# Nanobody substitutions against a biotin carboxyl carrier protein

The target was the biotin carboxyl carrier protein subunit of acetyl-CoA carboxylase from Thermoprotei.

Target sequence: MRRKFRVVLDGEVYEVEVEVEEGLSDLETLLRSLQTGIVRSVSTTGREVGARAEGAIQAPITGRVVEVRVKAGEMVDAGSTLVVMEAMKTRVEVRAPKRGRVREVYVKAGDVVKQGDPLLALA

Starting nanobody, numbered sequentially rather than by an antibody scheme: QVQLQESGGGLVQAGGSLRLSCVASGRSISDDANVWFRQAPGKERKFVAAILGYVLLYAESVKGRFTISRDNAKNTVHLQMNSLKPEDTAVYYCHSLDLDSDEHYWGKGTQVTVSS

In silico complex, binder last:
């Protein structure tokens, strides 16, 4: 996985790293961002939301919510699609990591969210 | 020794369906990024779909038509391809990426041909 960075030093622009703009390199960058978001959401417990923290499904990546496929009160199985997002021109489906009831939905279609933002609470 | 083996390719008429499978041996792929790529003759290899944990990714060109899934008990990744178009004609490659170690594993590919 590679990233391209531009460093400005004394008014001069330098390229300091290797980046492949599209294809496999872009995908690998997206996958690594998603991995970070997935690990973070597993580690986070009850940060700022008044509901119990161990049910919160967080945005795995910064992007736009395209569709919310569940409602508060709905029972979902592990693997059920909860939220569809778009990030880096890629459709991202966020699925339930476990069977549970949707307690609250924090987002709607059109919302822009940051990695780590709560999407919904699953109990 | 890690091996990925694709199957399920073939010739199908436009509008038809195929189901690809990628069976892994030598390691569990459930914690990897499991990816399908495709390559048409004379073209670059392109992303199709991926699964990582509870997150699924799809290229815009296949959204709504293709579904990626994983069967952890069989160490297998699937690609259900519906509403096939001639533009979907390509060799389809299974890829597994261990993001922690940067190890990349590739299958040999399976041909999908969609006729008009």
């Amino acid at each position: 996985m590679r990233r391209k960075f531009r460093v400005v030093l004394d008014g001069e622009v330098y390229e300091v790293e290797v980046e492949v703009e599209e294809g496999l390199s872009d995908l690998e960058t997206l996958l690594r961002s998603l991995q970070t978001g997935i690990v973070r959401s597993v580690s986070t417990t009850g940060r700022e939301v008044g509901a119990r923290a161990e049910g919160a499904i967080q945005a795995p990546i910064t992007g736009r919510v395209v569709e919310v496929r569940v409602k508060a009160g709905e029972m979902v199985d592990a693997g059920s699609t909860l939220v569809v997002m778009e990030a880096m021109k890629t459709r991202v489906e966020v699925r339930a990591p476990k069977r549970g009831r949707v307690r609250e939905v924090y987002v709607k279609a059109g919302d822009v969210v940051k990695q780590g933002d709560p999407l919904l609470a699953l109990a | 020794q890690v091996q990925l083996q694709e199957s399920g390719g073939g010739l199908v008429q436009a509008g038809g369906s195929l189901r690809l499978s990628c069976v892994a041996s030598g390691r569990s792929i459930s914690d990897d990024a499991n990816v399908w790529f495709r390559q048409a003759p004379g073209k670059e290899r392109k992303f199709v779909a991926a699964i990582l944990g509870y997150v699924l990714l799809y290229a815009e060109s296949v959204k709504g038509r293709f579904t990626i899934s994983r069967d952890n008990a069989k160490n297998t990744v699937h690609l259900q391809m519906n509403s096939l178009k001639p533009e979907d004609t390509a060799v389809y490659y299974c890829h597994s990426l261990d993001l922690d170690s940067d190890e990349h594993y590739w299958g040999k590919g399976t041909q999908v041909t969609v006729s008009s």

All structures and binding changes were computed rather than measured, and reflect how a structure prediction model judged each variant's interface.

## 1. L56Y

L56Y, in the nanobody's CDR2, was expected to enhance affinity. The starting design could not be placed reliably on the target, so there were no earlier contacts to compare. Tyr56 formed a backbone-to-backbone hydrogen bond with Glu93 in a target strand and lay against that strand's Arg95. An aromatic ring can stack on arginine's flat, charged end, which may have helped. This variant became the baseline.

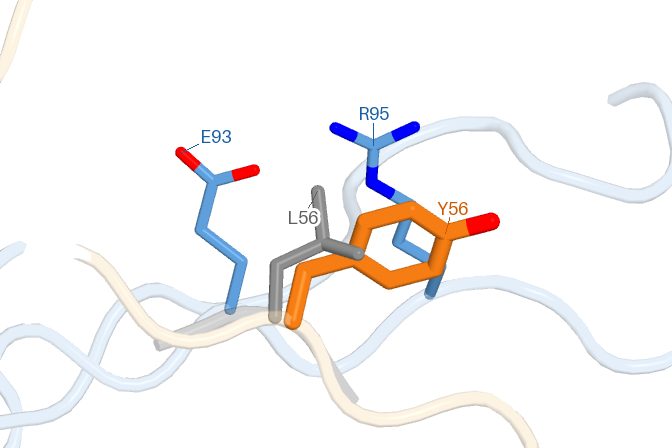
L56Y beside target Glu93 and Arg95, with the old side chain in gray, the new one in orange and target residues in blue. Here and below, any dashes link polar atoms that lie close in one sampled model; a bond that most other predictions lack is treated as absent in the text.

## 2. Y58F

With Y58F, also in CDR2, the nanobody was predicted to bind more tightly. Both rings contacted target Arg91 and Glu93, and both residues bonded to Arg91 through the backbone, so the local contacts did not explain the gain. Among shifts elsewhere, binder Glu60 moved away from the like charge of target Glu86, although binder Glu44 approached target Glu21. Phe58 was carried forward.

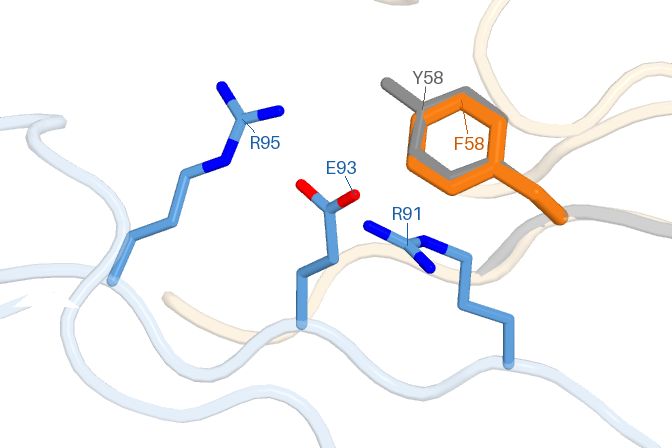
Y58F near target Arg91, Glu93 and Arg95, with the old binder laid onto the new pose.

## 3. E103D

The CDR3 substitution E103D was predicted to be harmless, with no real gain. The shorter aspartate kept glutamate's salt bridge to target Arg6 but gave up the accompanying packing, which suggested that the extra side-chain length mattered little. The baseline retained Glu103.

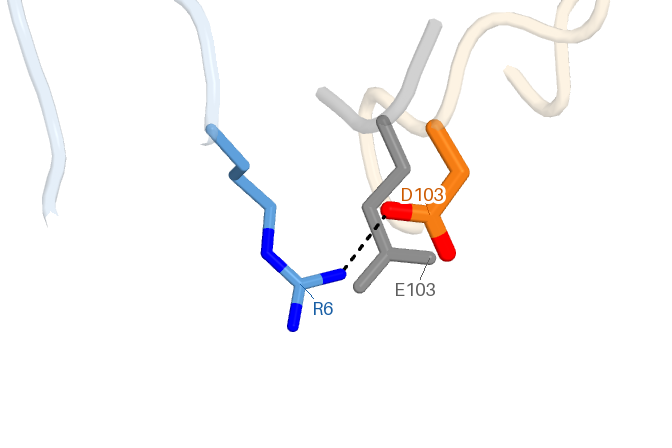
E103D next to target Arg6.

## 4. F58Q

F58Q underperformed the baseline in silico and was dropped. Glutamine preserved the backbone hydrogen bond and packing with target Arg91, but lost phenylalanine's contact with target Glu93. A flat ring probably spanned these two neighboring side chains on the strand better than a flexible, polar amide did.

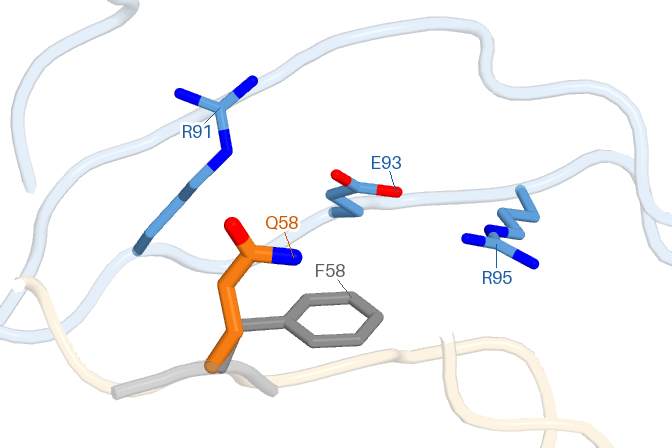
F58Q alongside target Arg91, Glu93 and Arg95.

## 5. Y56M

Y56M was expected to reduce affinity. Like tyrosine, methionine bonded to the backbone of target Glu93 and touched target Arg95, but the adjacent binder residue, Leu57, lost contact with target Val92. The rigid ring may have seated this stretch of CDR2 better than a flexible chain. Tyr56 stayed.

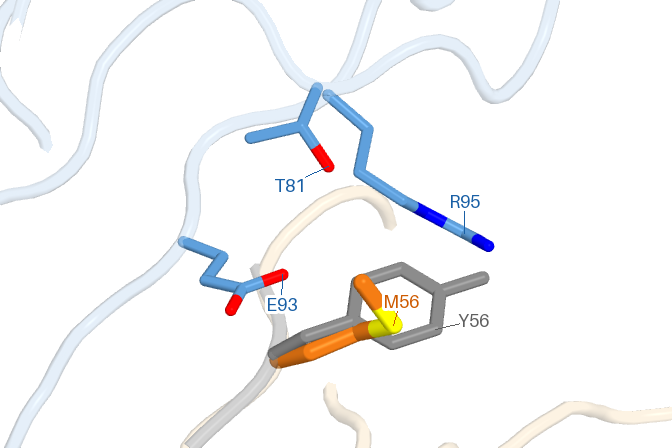
Y56M with target Thr81, Glu93 and Arg95.

## 6. Y54L+Y105F

The pair Y54L+Y105F was predicted to be very harmful. In the baseline, CDR2's Tyr54 rested against target Ile38 and Val94 and shared a backbone hydrogen bond with target Arg95, while CDR3's Tyr105 touched target Val8. The variant had no dependable binding orientation and was discarded. Either the lost ring at 54 or the lost hydroxyl at 105 could have contributed.

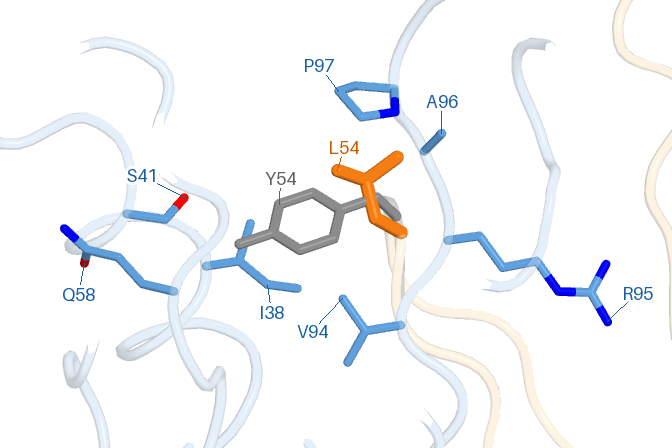
Y54L among target residues including Ile38, Val94, Arg95 and Pro97.

## 7. Y54R+Y56W+D102F

Y54R+Y56W+D102F was predicted to bind far more weakly, and the baseline stood. The substitutions put a charge where binder Tyr54 had met hydrophobic target Ile38 and Val94, enlarged the ring beside target Arg95, and removed the salt bridge from CDR3's Asp102 to target Arg32. Each was a plausible cost, but the modelled complex was too uncertain to reveal new contacts.

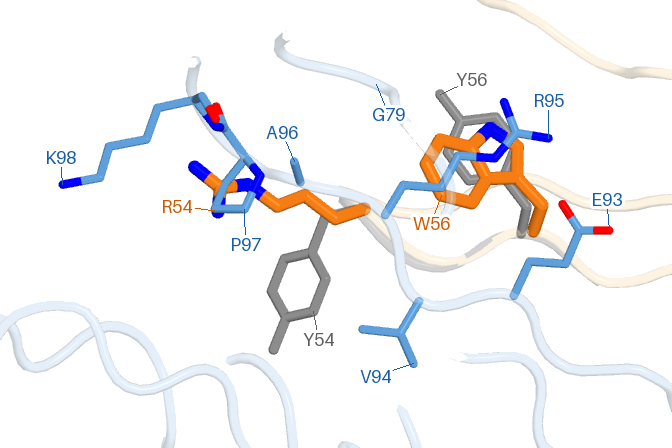
Y54R+Y56W laid onto the earlier design's pose, near target Glu93, Val94, Arg95 and Pro97.

## 8. Y56T+D102Y+H104S

Combining Y56T+D102Y+H104S was expected to hurt binding. Binder Thr56 kept tyrosine's strand contacts and added a hydrogen bond to target Glu93. In CDR3, Tyr102 replaced the salt bridge to target Arg32 with a hydrogen bond and packing, and removed a like-charge pairing with target Glu28. Binder Ser104 lost histidine's contact with target Phe5. The new hydrogen bonds apparently did not repay the losses, though no single cause was isolated. None of the three was kept.

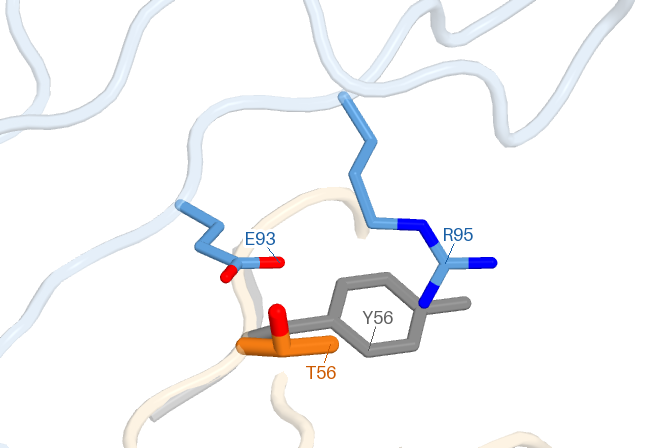
Y56T facing target Glu93 and Arg95.

## 9. Y54A+L97M+L99V

Y54A+L97M+L99V underperformed severely in silico and was set aside. Alanine removed the ring that had covered target Ile38 and Val94. In the baseline's CDR3, Leu99 had lain across Leu31, Arg32 and Gln35 of the target helix, while Leu97 only grazed that helix at Glu28 and Leu31. Shrinking two well-placed side chains may have left too little complementary surface, but no reliable complex emerged to confirm this.

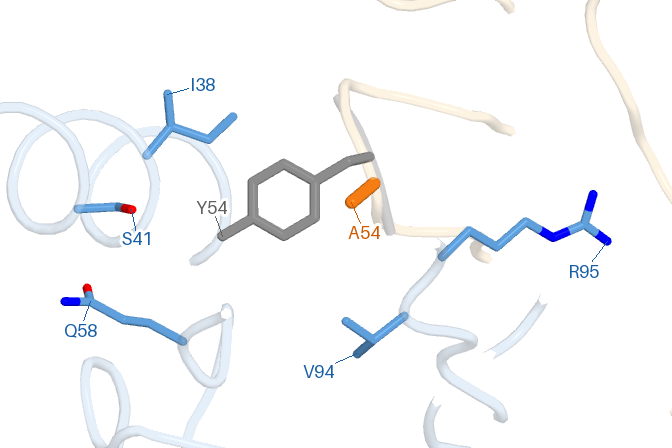
Y54A with nearby target residues including Ile38, Val94 and Arg95.

## 10. Y56K+L97V+D102W

A large loss of affinity was expected from Y56K+L97V+D102W, which was not adopted. The variant's placement was uncertain, leaving only the old contacts as clues. Binder Lys56 would have brought a positive charge beside target Arg95, binder Val97 shortened a side chain that already scarcely reached the helix, and binder Trp102 could not form a salt bridge with target Arg32.

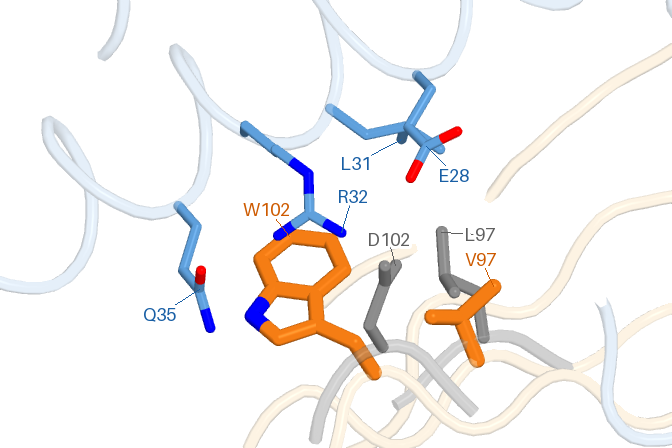
L97V+D102W laid onto the earlier design's pose, beside target Glu28, Leu31, Arg32 and Gln35.

## 11. L52Y+L97W

L52Y+L97W outperformed the baseline in silico and replaced it. CDR2's Tyr52 touched the same target residues as leucine had: Leu31, Leu34, Gln35 and Ile38. Binder Trp97 turned a marginal contact into packing against target Glu28, Leu31 and Arg32, and binder Trp106 gained a contact with target Phe5. The larger rings probably filled space along the helix, although their separate contributions were unknown.

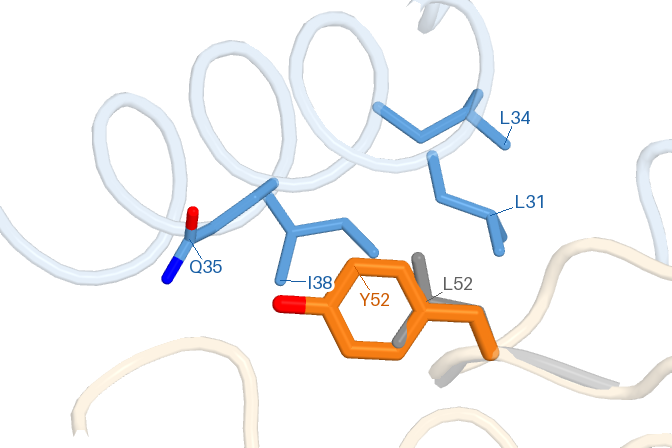
L52Y against target Leu31, Leu34, Gln35 and Ile38.

## 12. S101A+H104R

In CDR3, S101A+H104R was expected to leave affinity about unchanged. Binder Ser101 and His104 had both hydrogen-bonded to target Arg6, and the histidine had also touched target Phe5. Alanine found no lasting partner, whereas arginine formed a salt bridge with Glu28 on the target helix. The gain and losses seemed to cancel, and the baseline stayed as it was.

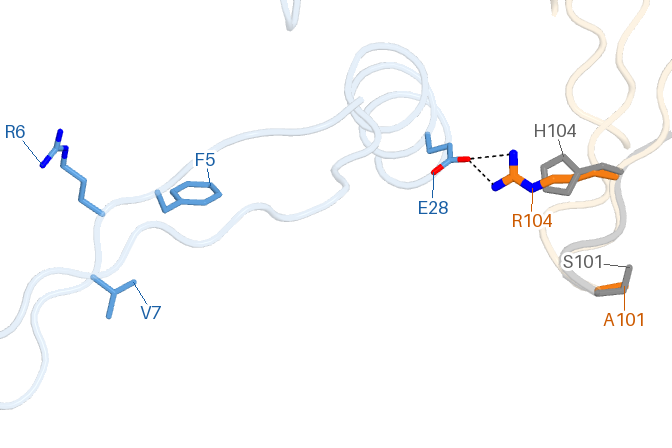
S101A+H104R with target Phe5, Arg6, Val7 and Glu28.

## 13. Y52T

Y52T was predicted to be strongly harmful. Threonine still reached target Leu31 and Leu34, but it lost target Ile38 and exchanged packing against target Gln35 for a hydrogen bond. Meanwhile, binder Asp100 lost its own hydrogen bond to Gln35. Broad coverage of the helix appeared to matter more here than a new polar contact, and Tyr52 was retained.

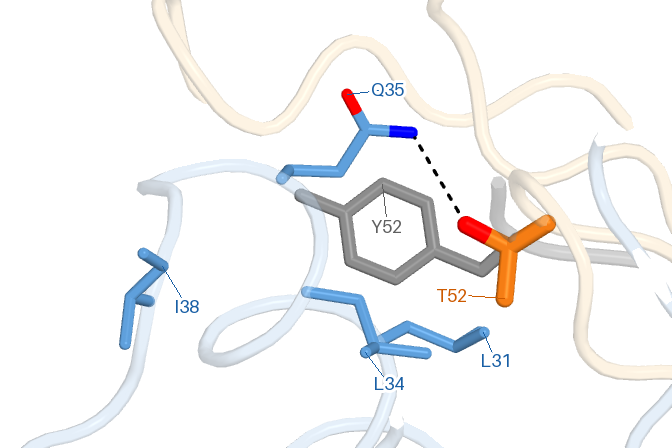
Y52T beside target Leu31, Leu34, Gln35 and Ile38.

## 14. Y52F+L57E

Much weaker binding was predicted for Y52F+L57E, and neither substitution was kept. Binder Leu57 had nestled between the target's helix (Leu30, Leu31, Leu34) and strand (Thr90, Val92), whereas the variant could not be positioned with any certainty. Burying a carboxylate in such a nonpolar site is usually costly, but an effect of losing the hydroxyl of binder Tyr52 could not be excluded.

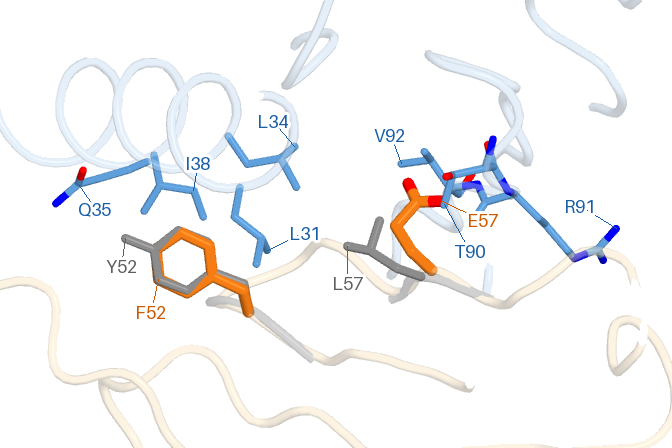
Y52F+L57E laid onto the earlier design's pose, near target Leu31, Leu34, Ile38, Thr90 and Val92.

## 15. Y56L+W97L

Restoring two starting leucines with Y56L+W97L was expected to reduce affinity greatly. Binder Leu56 kept the backbone bond to target Glu93 and touched both that residue and Arg95. The visible losses lay mainly along the helix, where binder Leu97 merely brushed target Glu28 and Leu31, and binder Tyr52 slipped off Leu31. This fitted a role for tryptophan's bulk, although leucine at 56 had also been the poorer choice in variant 1. Both aromatics stayed.

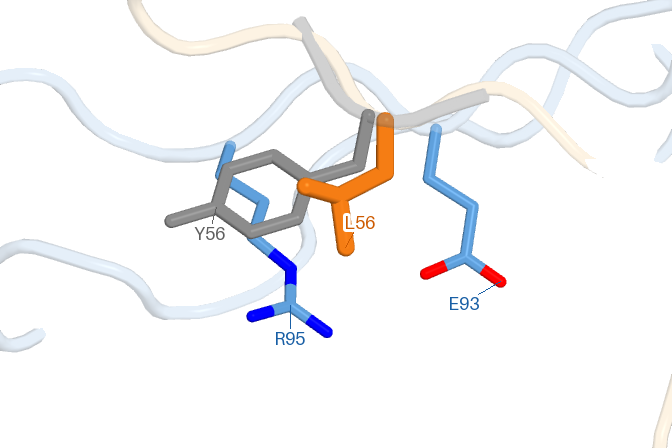
Y56L next to target Glu93 and Arg95.

## 16. G53V+Y56L+F58Y

The CDR2 combination G53V+Y56L+F58Y was predicted to be harmful, so the baseline held. Binder Val53 settled against target Ile38, which glycine had hardly reached. Positions 56 and 58 kept their strand contacts, while binder Tyr52 lost target Leu31. Because two substitutions reversed earlier predicted gains, valine's own effect could not be judged.

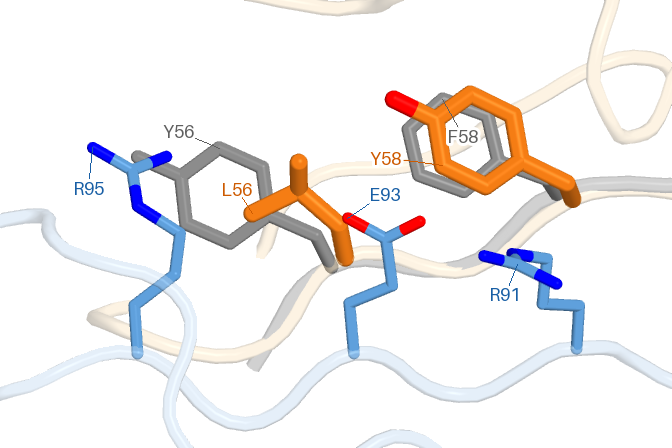
Y56L+F58Y along target Arg91, Glu93 and Arg95.

## 17. G53A+S101A+H104R

G53A+S101A+H104R was predicted to bind more tightly and became the baseline. Binder Ala53 made contact with target Ile38, and the CDR3 substitutions again traded target Phe5 and Arg6 for a salt bridge to target Glu28. Since that pair had been neutral in variant 12, the comparison pointed to G53A, at least in their company. Its methyl group probably filled a small gap beside the isoleucine.

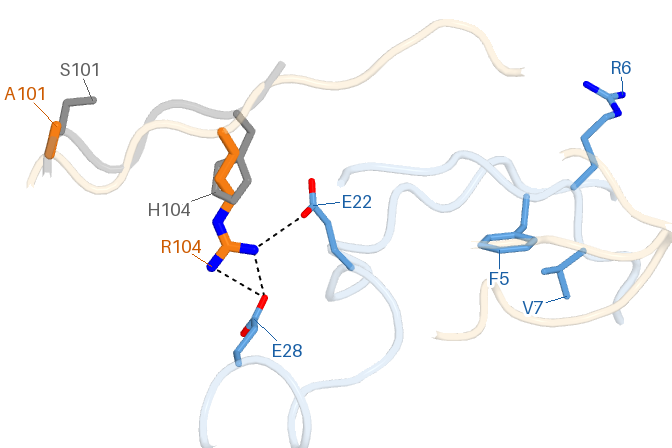
S101A+H104R near target Phe5, Arg6, Glu22 and Glu28.

## The final design and what the target favors

Variant 17 was the best overall, far outperforming the start in silico with a confidently modelled interface. It carried L52Y+G53A+L56Y+Y58F+L97W+S101A+H104R.

Final sequence: QVQLQESGGGLVQAGGSLRLSCVASGRSISDDANVWFRQAPGKERKFVAAIYAYVYLFAESVKGRFTISRDNAKNTVHLQMNSLKPEDTAVYYCHSWDLDADERYWGKGTQVTVSS

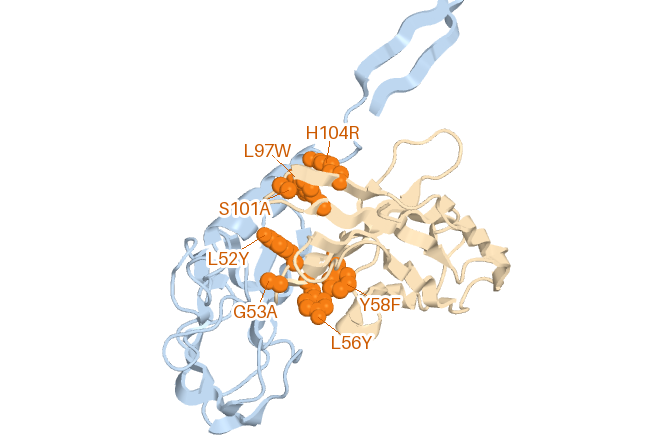
The final complex, with the target in pale blue, the binder in pale orange and side chains that differ from the start as orange spheres.

Along the target strand, the predictions favored a CDR2 whose residues 54, 56 and 58 paired through the backbone with target Arg95, Glu93 and Arg91. Side chains mattered even when these bonds survived: tyrosine was preferred at 56 and phenylalanine at 58. Binder Tyr54 and Leu57 covered hydrophobic surface and appeared worth preserving, although they were only ever changed alongside other residues.

Around the target helix, the predictions favored broad side chains, with binder Tyr52 against target Leu34, Gln35 and Ile38, and binder Trp97 and Leu99 over target Leu31 and Arg32. Alanine at 53 added a small nonpolar contact, and framework Phe37 and Phe47 met target Leu27. Binder Asp102 and Arg104 offered opposite charges to target Arg32 and Glu28, though the latter bridge brought no clear net gain.

The predictions argued against replacing the rings at 52, 56 and 58 with small or flexible side chains, and against giving up packing for extra hydrogen bonds. More tentatively, since the evidence came from combined substitutions, they disfavored charges at binder positions 54, 56 and 57.